Side-chain changes in a nanobody designed against a fungal Suppressor of fused-like protein

The target was the Suppressor of fused-like domain-containing protein from Auriculariopsis ampla.

Target sequence, possibly a single domain of the protein: MEYAGQPSPVVAPPKMPGFLQSSHPSQADIPELPAEHWTTPDHYWNYGWPMSMDEVHAFLEAHRPRRLQSAPIFKLVAVGSFATINSGWYGVRHVYVEPTESVNGLSELATPDGRPGVSFFMLVSTASEYYFRTRPSKEQMAKLVELFGKEPCWMKDALEKKLWHEYYHFDI

Starting nanobody, numbered sequentially along the chain: QLQLVESGGGLVQAGGSMRLSCAASGSIIEKLIGWHRQAPGKQRELVAAIHPSIVYYDDSVKGRFTISRDNTKNTVYLQMNSLKVEDTAVYYCARIDFLPGRTRYWGQGTQVTVSS

Folding the sequences together gives this model.
Amino acid sequence: MEYAGQPSPVVAPPKMPGFLQSSHPSQADIPELPAEHWTTPDHYWNYGWPMSMDEVHAFLEAHRPRRLQSAPIFKLVAVGSFATINSGWYGVRHVYVEPTESVNGLSELATPDGRPGVSFFMLVSTASEYYFRTRPSKEQMAKLVELFGKEPCWMKDALEKKLWHEYYHFDI
Amino acid sequence: QLQLVESGGGLVQAGGSMRLSCAASGSIIEKLIGWHRQAPGKQRELVAAIHPSIVYYDDSVKGRFTISRDNTKNTVYLQMNSLKVEDTAVYYCARIDFLPGRTRYWGQGTQVTVSS
């Protein structure tokens, strides 16, 4: 007979870095981290836009870049570049996020460990105080929302923290 | 505006190795930097490119070439292993920019010659 009422793990009180507990009034309104982040301590969380490759292609078609290289990875860098230019917000960056039931269009660029990943264009991340506190203004956010055509959301980074630091070169 | 200077080329036998350097006049943080090559009579082609979140290799060099960067030195490197005669070219590094009307800067390049 298997265990009835599978026990929940004993959860130590979460340690939240102090920078995750505040916001500043002149910056865009960013929702609170999802409660799930408390149970996923080995992953960072990102706020931004998940995009399927169809969405990436539609975005790029609307901007009609004349000199875009055909390799898939340049499409992803180009999305970030156009977002920066059109909003004035420097630092829109591609990362991978874990797929969910509703957001499951995998990136055509494989994650470094072969796990499934969705292309994501982040503004804010729990990966460092800098990436969490450096936020667009309300005006810049409005331009980004118009540009991406949807509201941003919090999603779990697809890479475990160790791999995240080995793979990305964000100067954290 | 951003100036990029190539170095490290020379003569090498097939199967050998060589490392190219691309020194930038300013910050390369958040910039997409590419190594290109041009053989005589051929069009310039992208060989490898690096951005903080993305690394690209042309199929002809995958597994043999490694691109890397040092942000504190504002330098991009191309490590070339298992060199073939067909890798013979002038190698250029350049910032890849997707904005309309921007003129890409090309330096003098650095000659790589692979002898059989």
């Amino acid at each position: 007979m298997e265990y009835a009422g599978q026990p929940s793990p004993v959860v130590a009180p979460p340690k939240m870095p102090g920078f995750l507990q505040s916001s500043h009034p002149s910056q865009a309104d960013i929702p609170e981290l999802p409660a799930e982040h408390w149970t996923t301590p080995d992953h960072y969380w990102n706020y931004g836009w998940p995009m399927s490759m169809d969405e990436v292609h539609a975005f790029l078609e609307a901007h009609r870049p004349r000199r875009l290289q055909s390799a898939p990875i340049f499409k992803l860098v180009a999305v970030g570049s156009f977002a920066t230019i059109n909003s004035g917000w420097y630092g829109v960056r591609h990362v991978y996020v874990e797929p969910t039931e509703s957001v499951n269009g995998l990136s055509e660029l494989a994650t470094p460990d072969g796990r499934p990943g969705v292309s994501f264009f982040m503004l804010v991340s729990t990966a460092s105080e800098y990436y969490f506190r450096t936020r667009p203004s309300k005006e810049q956010m409005a331009k980004l929302v118009e540009l991406f055509g949807k509201e941003p959301c919090w999603m779990k980074d697809a890479l475990e923290k160790k791999l995240w630091h080995e793979y990305y070169h964000f100067d954290i | 505006q951003l100036q990029l200077v190539e170095s490290g080329g020379g003569l090498v036998q097939a199967g050998g190795s060589m490392r190219l350097s691309c020194a930038a006049s300013g910050s390369i943080i958040e910039k997409l930097i590419g190594w290109h090559r041009q053989a005589p009579g051929k069009q310039r082609e992208l060989v490898a490119a690096i951005h903080p979140s993305i690394v690209y290799y042309d199929d002809s060099v995958k597994g043999r070439f490694t691109i890397s960067r040092d942000n504190t030195k504002n330098t991009v490197y191309l490590q070339m292993n298992s060199l073939k005669v067909e890798d013979t070219a002038v190698y250029y590094c350049a910032r890849i920019d997707f904005l309309p009307g921007r003129t890409r800067y090309w330096g003098q390049g650095t000659q790589v010659t692979v002898s059989s």

Effects on binding were assessed from computed models of the complex, so both the structures and the outcomes were predictions rather than measurements.

The first trial combined E30D in CDR1 with A49K in CDR2 of the nanobody, and the pair was predicted to diminish binding. One mutation shortened an acidic side chain by a methylene group, while the other replaced a methyl group with a long, positively charged chain. Neither the starting design nor the variant could be placed reliably on the target, so contacts could not explain the loss. The starting design remained the current lead.

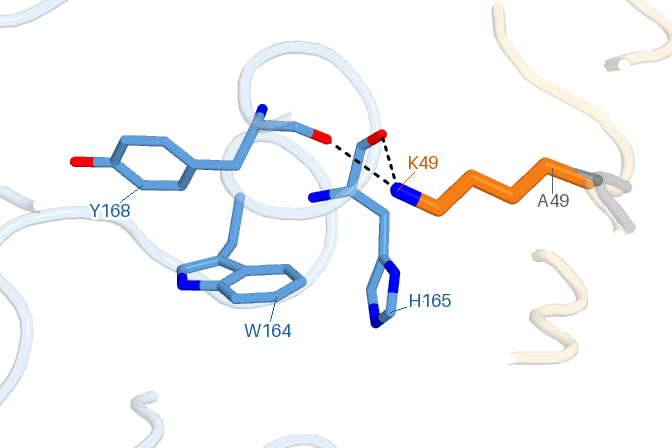
Binder mutation A49K with target W164, H165 and Y168, the old binder laid onto the new pose; close-ups show the old side chain in gray, the new in orange and target residues in blue. These views use one predicted model apiece and draw its polar contacts as dashes; a bond that most other predictions lack is treated as absent in the text.

In the second trial, V55D in CDR2 and L99T in CDR3 were together predicted to be tolerated, leaving binding about level with the current lead. Both exchanged a hydrophobic side chain for a more polar one, adding a carboxylate and a hydroxyl respectively. With the binding mode still uncertain, this said little about what either position would need in a well-formed interface. Neither mutation was kept.

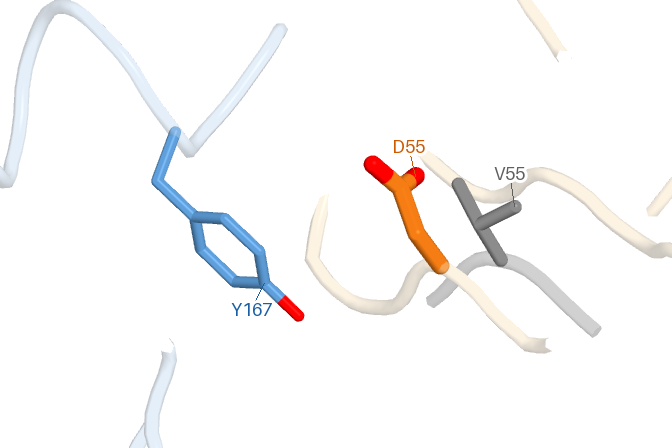
Binder mutation V55D, shown with target Y167.

The third trial made the single CDR2 mutation S53K and gave a predicted loss. Lysine is much longer and more flexible than serine and carries a positive charge. Any of these differences could have mattered, but the models offered no dependable contacts by which to choose among them, and serine stayed.

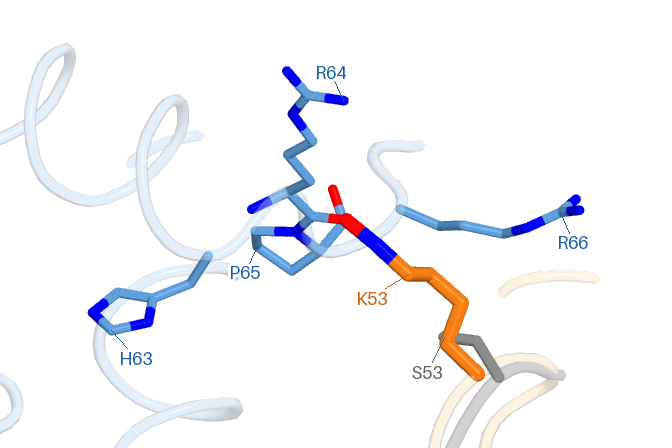
Binder mutation S53K with target H63, R64, P65 and R66, the old binder superposed on the new pose.

Y56H, also in CDR2, made little predicted difference in the fourth trial. Histidine preserves a flat ring capable of hydrogen bonding, although it is smaller and more polar than tyrosine. That resemblance may have made it an adequate substitute, an inference from chemistry alone because the placement was unresolved. The current lead retained its tyrosine.

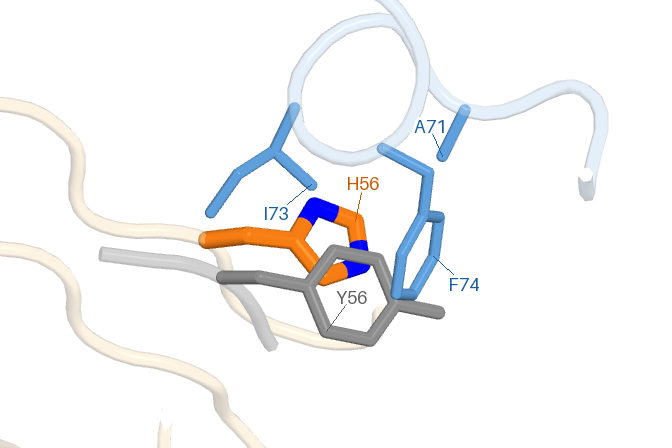
Binder mutation Y56H, shown with target A71, I73 and F74.

The fifth trial, A49E in CDR2, was predicted to be damaging and was not carried forward. Charges of both signs at binder position 49 had now accompanied a loss, and this time the mutation stood alone. Although no reliable contacts were available, the pattern suggested a preference for a small, uncharged side chain.

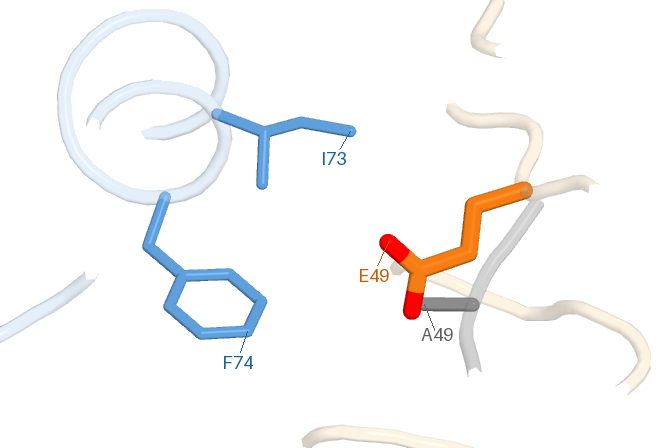
Binder mutation A49E, shown with target I73 and F74.

Pairing Y56A in CDR2 with I96L in CDR3 produced a predicted loss in the sixth trial. The former removed the aromatic ring altogether, whereas the latter only moved the branch point of an aliphatic side chain. Removing the ring was the larger chemical change, but the two effects were not separated and the modelled orientation was doubtful. Both mutations were dropped.

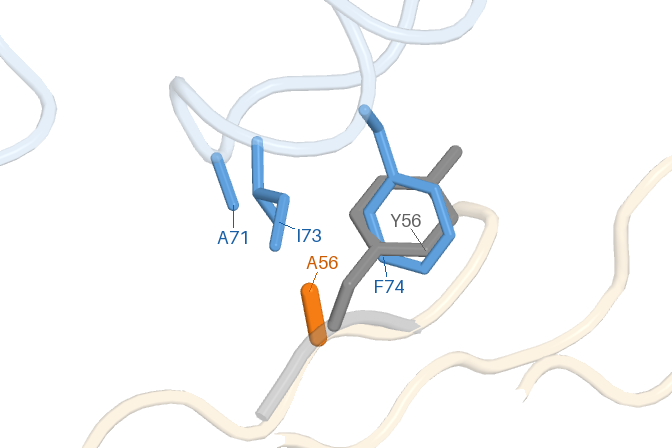
Binder mutation Y56A with target A71, I73 and F74, the old binder laid onto the new pose.

The seventh trial introduced I54W into CDR2 and was predicted to be neutral. A broad indole ring took the place of a branched aliphatic chain, keeping the position hydrophobic while enlarging it considerably. The added surface did not settle the nanobody into a reliable binding mode, and the current lead was unchanged.

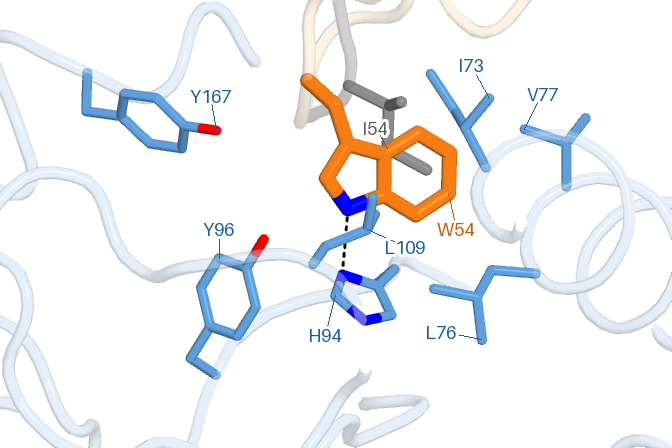
Binder mutation I54W, shown with target residues including I73, L76, H94 and Y96.

In the eighth trial, L32W in CDR1 was predicted to diminish binding. This was much the same kind of enlargement as in the preceding trial, so binder position 32 may have had less room for a rigid, bulky ring. The models were too uncertain to establish a clash. Leucine was retained.

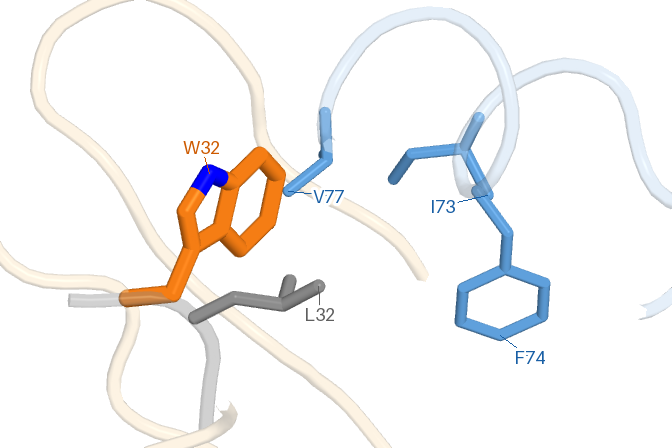
Binder mutation L32W, shown with target I73, F74 and V77.

E30A in CDR1 and S53L in CDR2 made up the ninth trial, which returned a predicted loss. The nanobody gave up a negative charge at one site and traded a small hydroxyl-bearing side chain for a larger hydrocarbon at the other. No trustworthy contacts indicated which polar group, if either, was missed, and the pair was set aside.

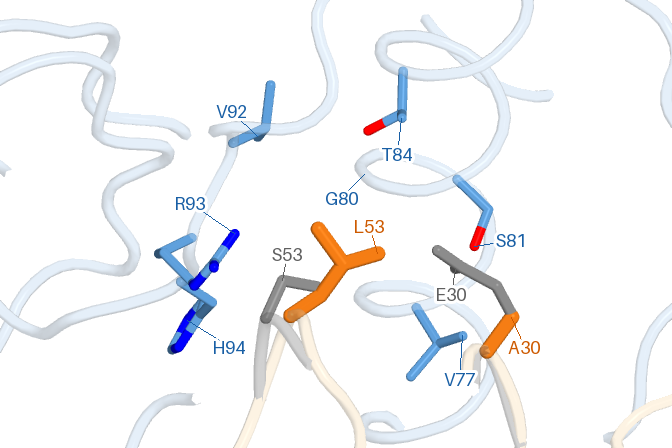
Binder mutations S53L and E30A with target residues including S81, R93 and H94, the old binder superposed on the new pose.

The tenth trial tested S53H in CDR2, which was predicted to be tolerated but was not adopted. Histidine is considerably larger than serine, so size alone seemed an insufficient account of the earlier losses involving this position. Where the ring lay on the target remained unclear.

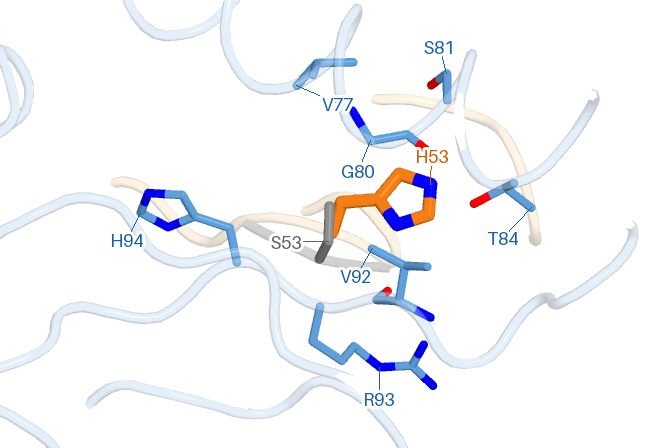
Binder mutation S53H with target residues including V77, V92, R93 and H94, the old binder laid onto the new pose.

Two CDR2 mutations, A49R and Y56F, were jointly predicted to be damaging in the eleventh trial. Phenylalanine kept the ring of tyrosine and lost only its hydroxyl, while arginine again put a long, charged chain in place of alanine. The result agreed with a preference for a small residue at binder position 49, although Y56F could also have contributed and no firm pose emerged. Neither was kept.

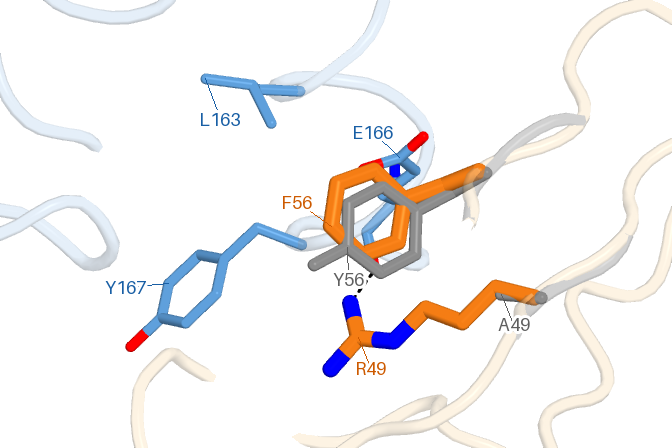
Binder mutations Y56F and A49R with target L163, E166 and Y167, the old binder superposed on the new pose.

The twelfth trial joined E30Y in CDR1 to I54Y in CDR2, with a predicted loss of binding. Each site received a bulky phenolic side chain, and the complex stayed poorly defined. Every variant lacking binder E30 had fared worse, but each also carried a second mutation, so the value of the glutamate was only suggested. The current lead stood.

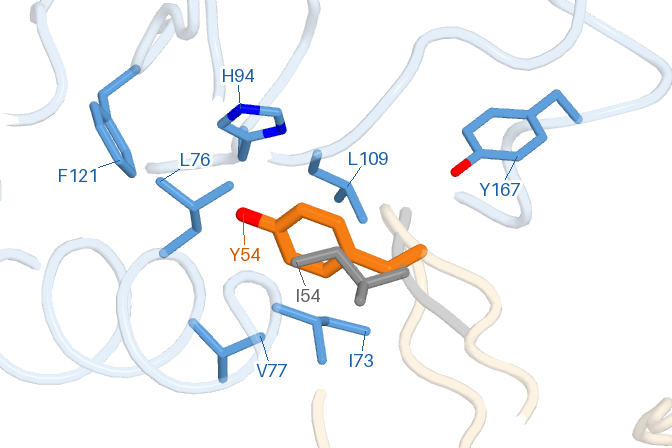
Binder mutation I54Y, shown with target residues including I73, L76, H94 and F121.

S53Y in CDR2, the thirteenth trial, was predicted to diminish binding. Since histidine had been tolerated here, the longer reach of tyrosine may have been harder to accommodate, though there were no secure contacts to confirm this. The starting sequence was still the current lead.

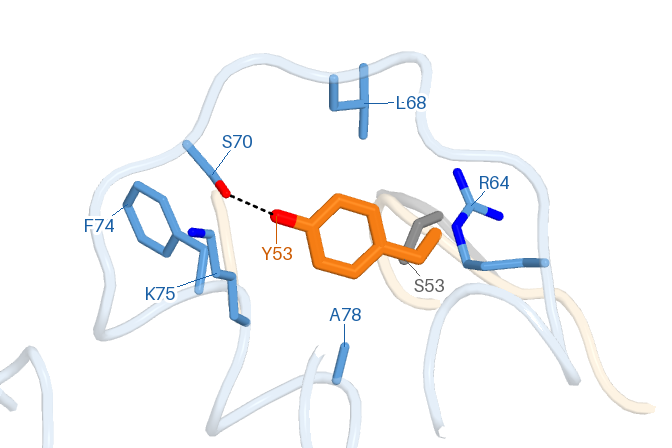
Binder mutation S53Y with target residues including R64, L68, F74 and K75, the old binder laid onto the new pose.

The fourteenth trial combined S53P and V55F in CDR2 and was predicted to boost binding. Where the starting design had lacked a dependable orientation, this variant adopted a defined one. Binder P53 rested against target V95, Y96, P112 and Y168, and binder F55 lay against target P112. Proline restricts the backbone of a loop, and an aromatic face often packs well on a proline ring, so either a stiffer CDR2 or the new phenyl contact could have helped. The trial did not distinguish between them, and both mutations entered the current lead.

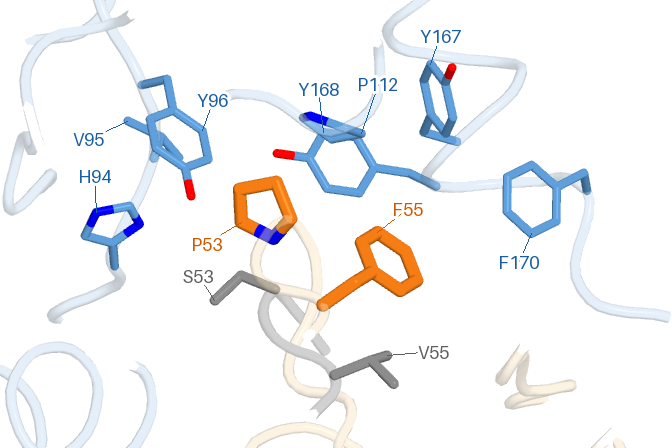
Binder mutations S53P and V55F, shown with target residues including V95, Y96, P112 and Y168.

In the fifteenth trial, L32M in CDR1 with P100L in CDR3 gave a large predicted loss. In the current lead, binder L32 sat against the hydrophobic helical residues I73, F74 and V77 of the target, while binder P100 only grazed target R66. After the mutations, the nanobody could no longer be positioned with confidence. Flexible, unbranched methionine may have fitted the helical patch less snugly than leucine, or removing the proline may have loosened CDR3. Neither mutation was tested alone, and both were discarded.

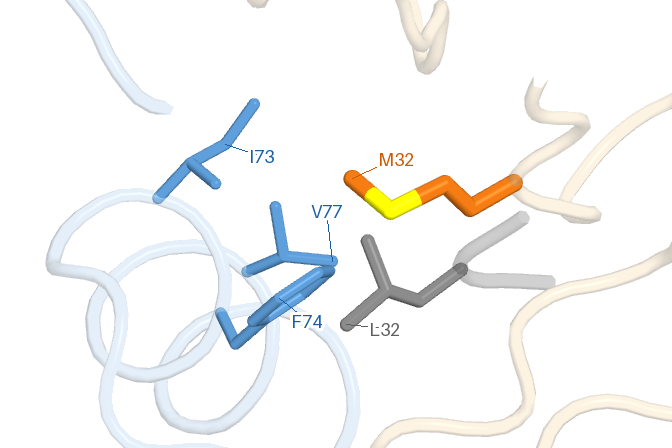
Binder mutation L32M, shown with target I73, F74 and V77.

The sixteenth trial made the CDR3 mutation R102L, which was predicted to be strongly advantageous. Binder R102 had made no consistent contact with the target, and the leucine that replaced it merely brushed target R64, so direct contacts did not explain a gain of this size. Removing a positive charge near a target arginine might have eased repulsion, or leucine might have favored a more suitable loop conformation. The variant became the current lead, now carrying S53P, V55F and R102L.

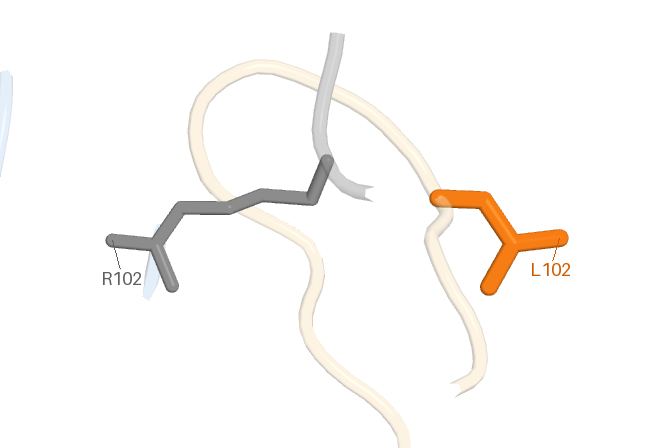
Binder mutation R102L, with the old binder laid onto the new pose and no target residue near enough to be drawn.

F98S in CDR3 was predicted to diminish binding sharply in the seventeenth trial. The phenyl ring of binder F98 had covered F74, V77 and A78 on the target's helical surface. Serine lost this packing and instead formed a hydrogen bond to target S81, and the nanobody shifted on the target. The new polar interaction apparently could not compensate for the loss of a broad nonpolar contact. Because the mutation stood alone, it gave direct support for the importance of F98, which was retained.

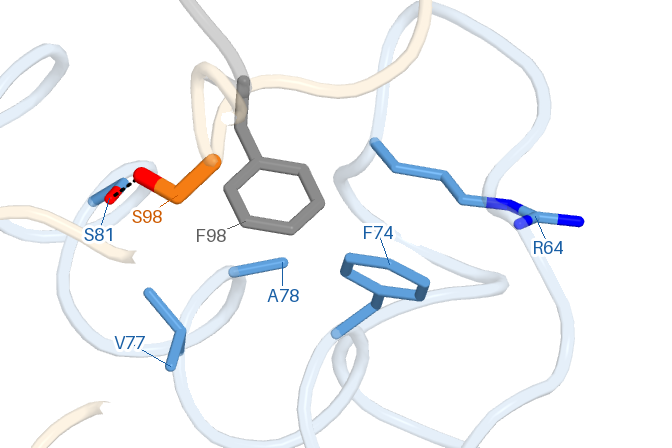
Binder mutation F98S, shown with target R64, F74, V77, A78 and S81.

The eighteenth trial paired P53S, restoring the starting residue, with I54L in CDR2, and produced a large predicted gain. Binder P53 had packed against target Y96, P112 and Y168. Serine instead made hydrogen bonds to both the backbone and the side chain of target H94, a strand residue, while lying against target Y168 and F170. Binder L54 preserved the contacts of isoleucine with target I73, L76 and H94 and also reached target Y96. The neighboring residues gained contacts too, as binder P52 formed a main-chain hydrogen bond with the backbone of target H169 and met target F170, and binder F55 came against target H169.

A small hydrogen-bonding residue beside a differently branched hydrophobic one may have let CDR2 seat more closely against the target's strand and loop, although the gain could not be assigned to either mutation. Both were kept, which showed that proline at binder position 53 was not required for the modelled interface in this background.

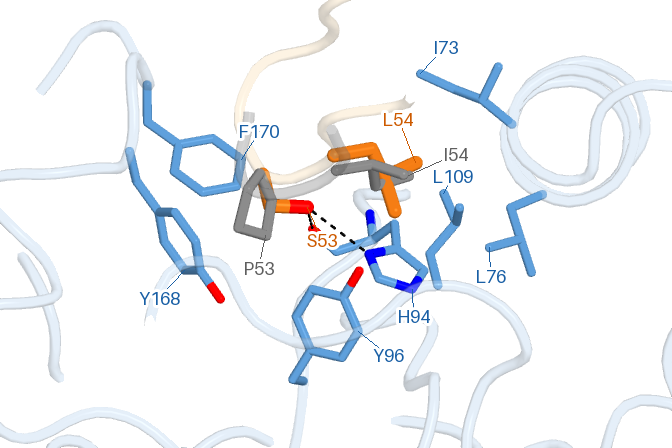
Binder mutations I54L and P53S, shown with target residues including I73, L76, H94, Y96, Y168 and F170.

This variant was the best of the series. It differed from the starting nanobody by I54L, V55F and R102L, had a confidently modelled interface, and was predicted to bind far better than the start.

Its sequence was: QLQLVESGGGLVQAGGSMRLSCAASGSIIEKLIGWHRQAPGKQRELVAAIHPSLFYYDDSVKGRFTISRDNTKNTVYLQMNSLKVEDTAVYYCARIDFLPGLTRYWGQGTQVTVSS

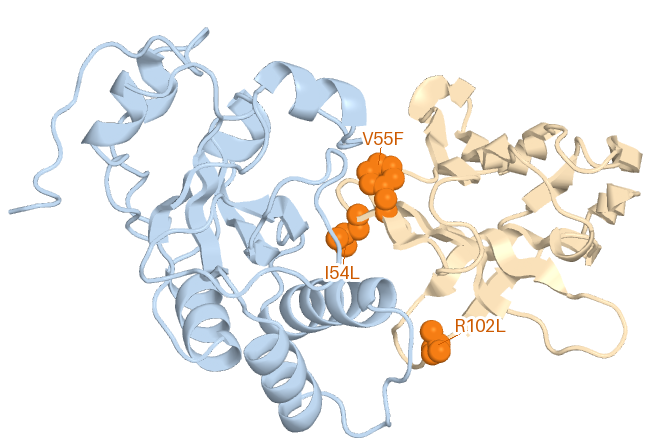
The whole final complex, with the target in pale blue, the binder in pale orange and the side chains changed by I54L, V55F and R102L as orange spheres.

Taken together, the predictions favored a binder that covered the target's helical patch around I73, F74, V77 and A78 with hydrophobic side chains. The clearest case was the aromatic ring of binder F98, accompanied on this patch by binder L32, L46, A49, H51, Y56 and I96, with binder L99 farther along at target S81 and I85. In CDR2, the preferred combination was a small hydrogen-bonding serine at 53 facing target H94, a leucine at 54 spanning helix and strand, and a phenylalanine at 55 against target P112 and H169. Binder P52 and N71 added hydrogen bonds to the backbone of target H169, and binder E30 formed a salt bridge with target R93, consistent with keeping a glutamate there. At binder position 102, leucine was strongly preferred to arginine despite making little contact.

The predictions argued against shrinking binder F98 to a small polar residue, placing a large or charged side chain at 49, which faced target I73, introducing tryptophan at 32, or using lysine or tyrosine at 53. They also disfavored L32M and P100L in combination. Of these cautions, those concerning 49, 53 and tryptophan at 32 were the least secure, because they came from variants whose position on the target was uncertain.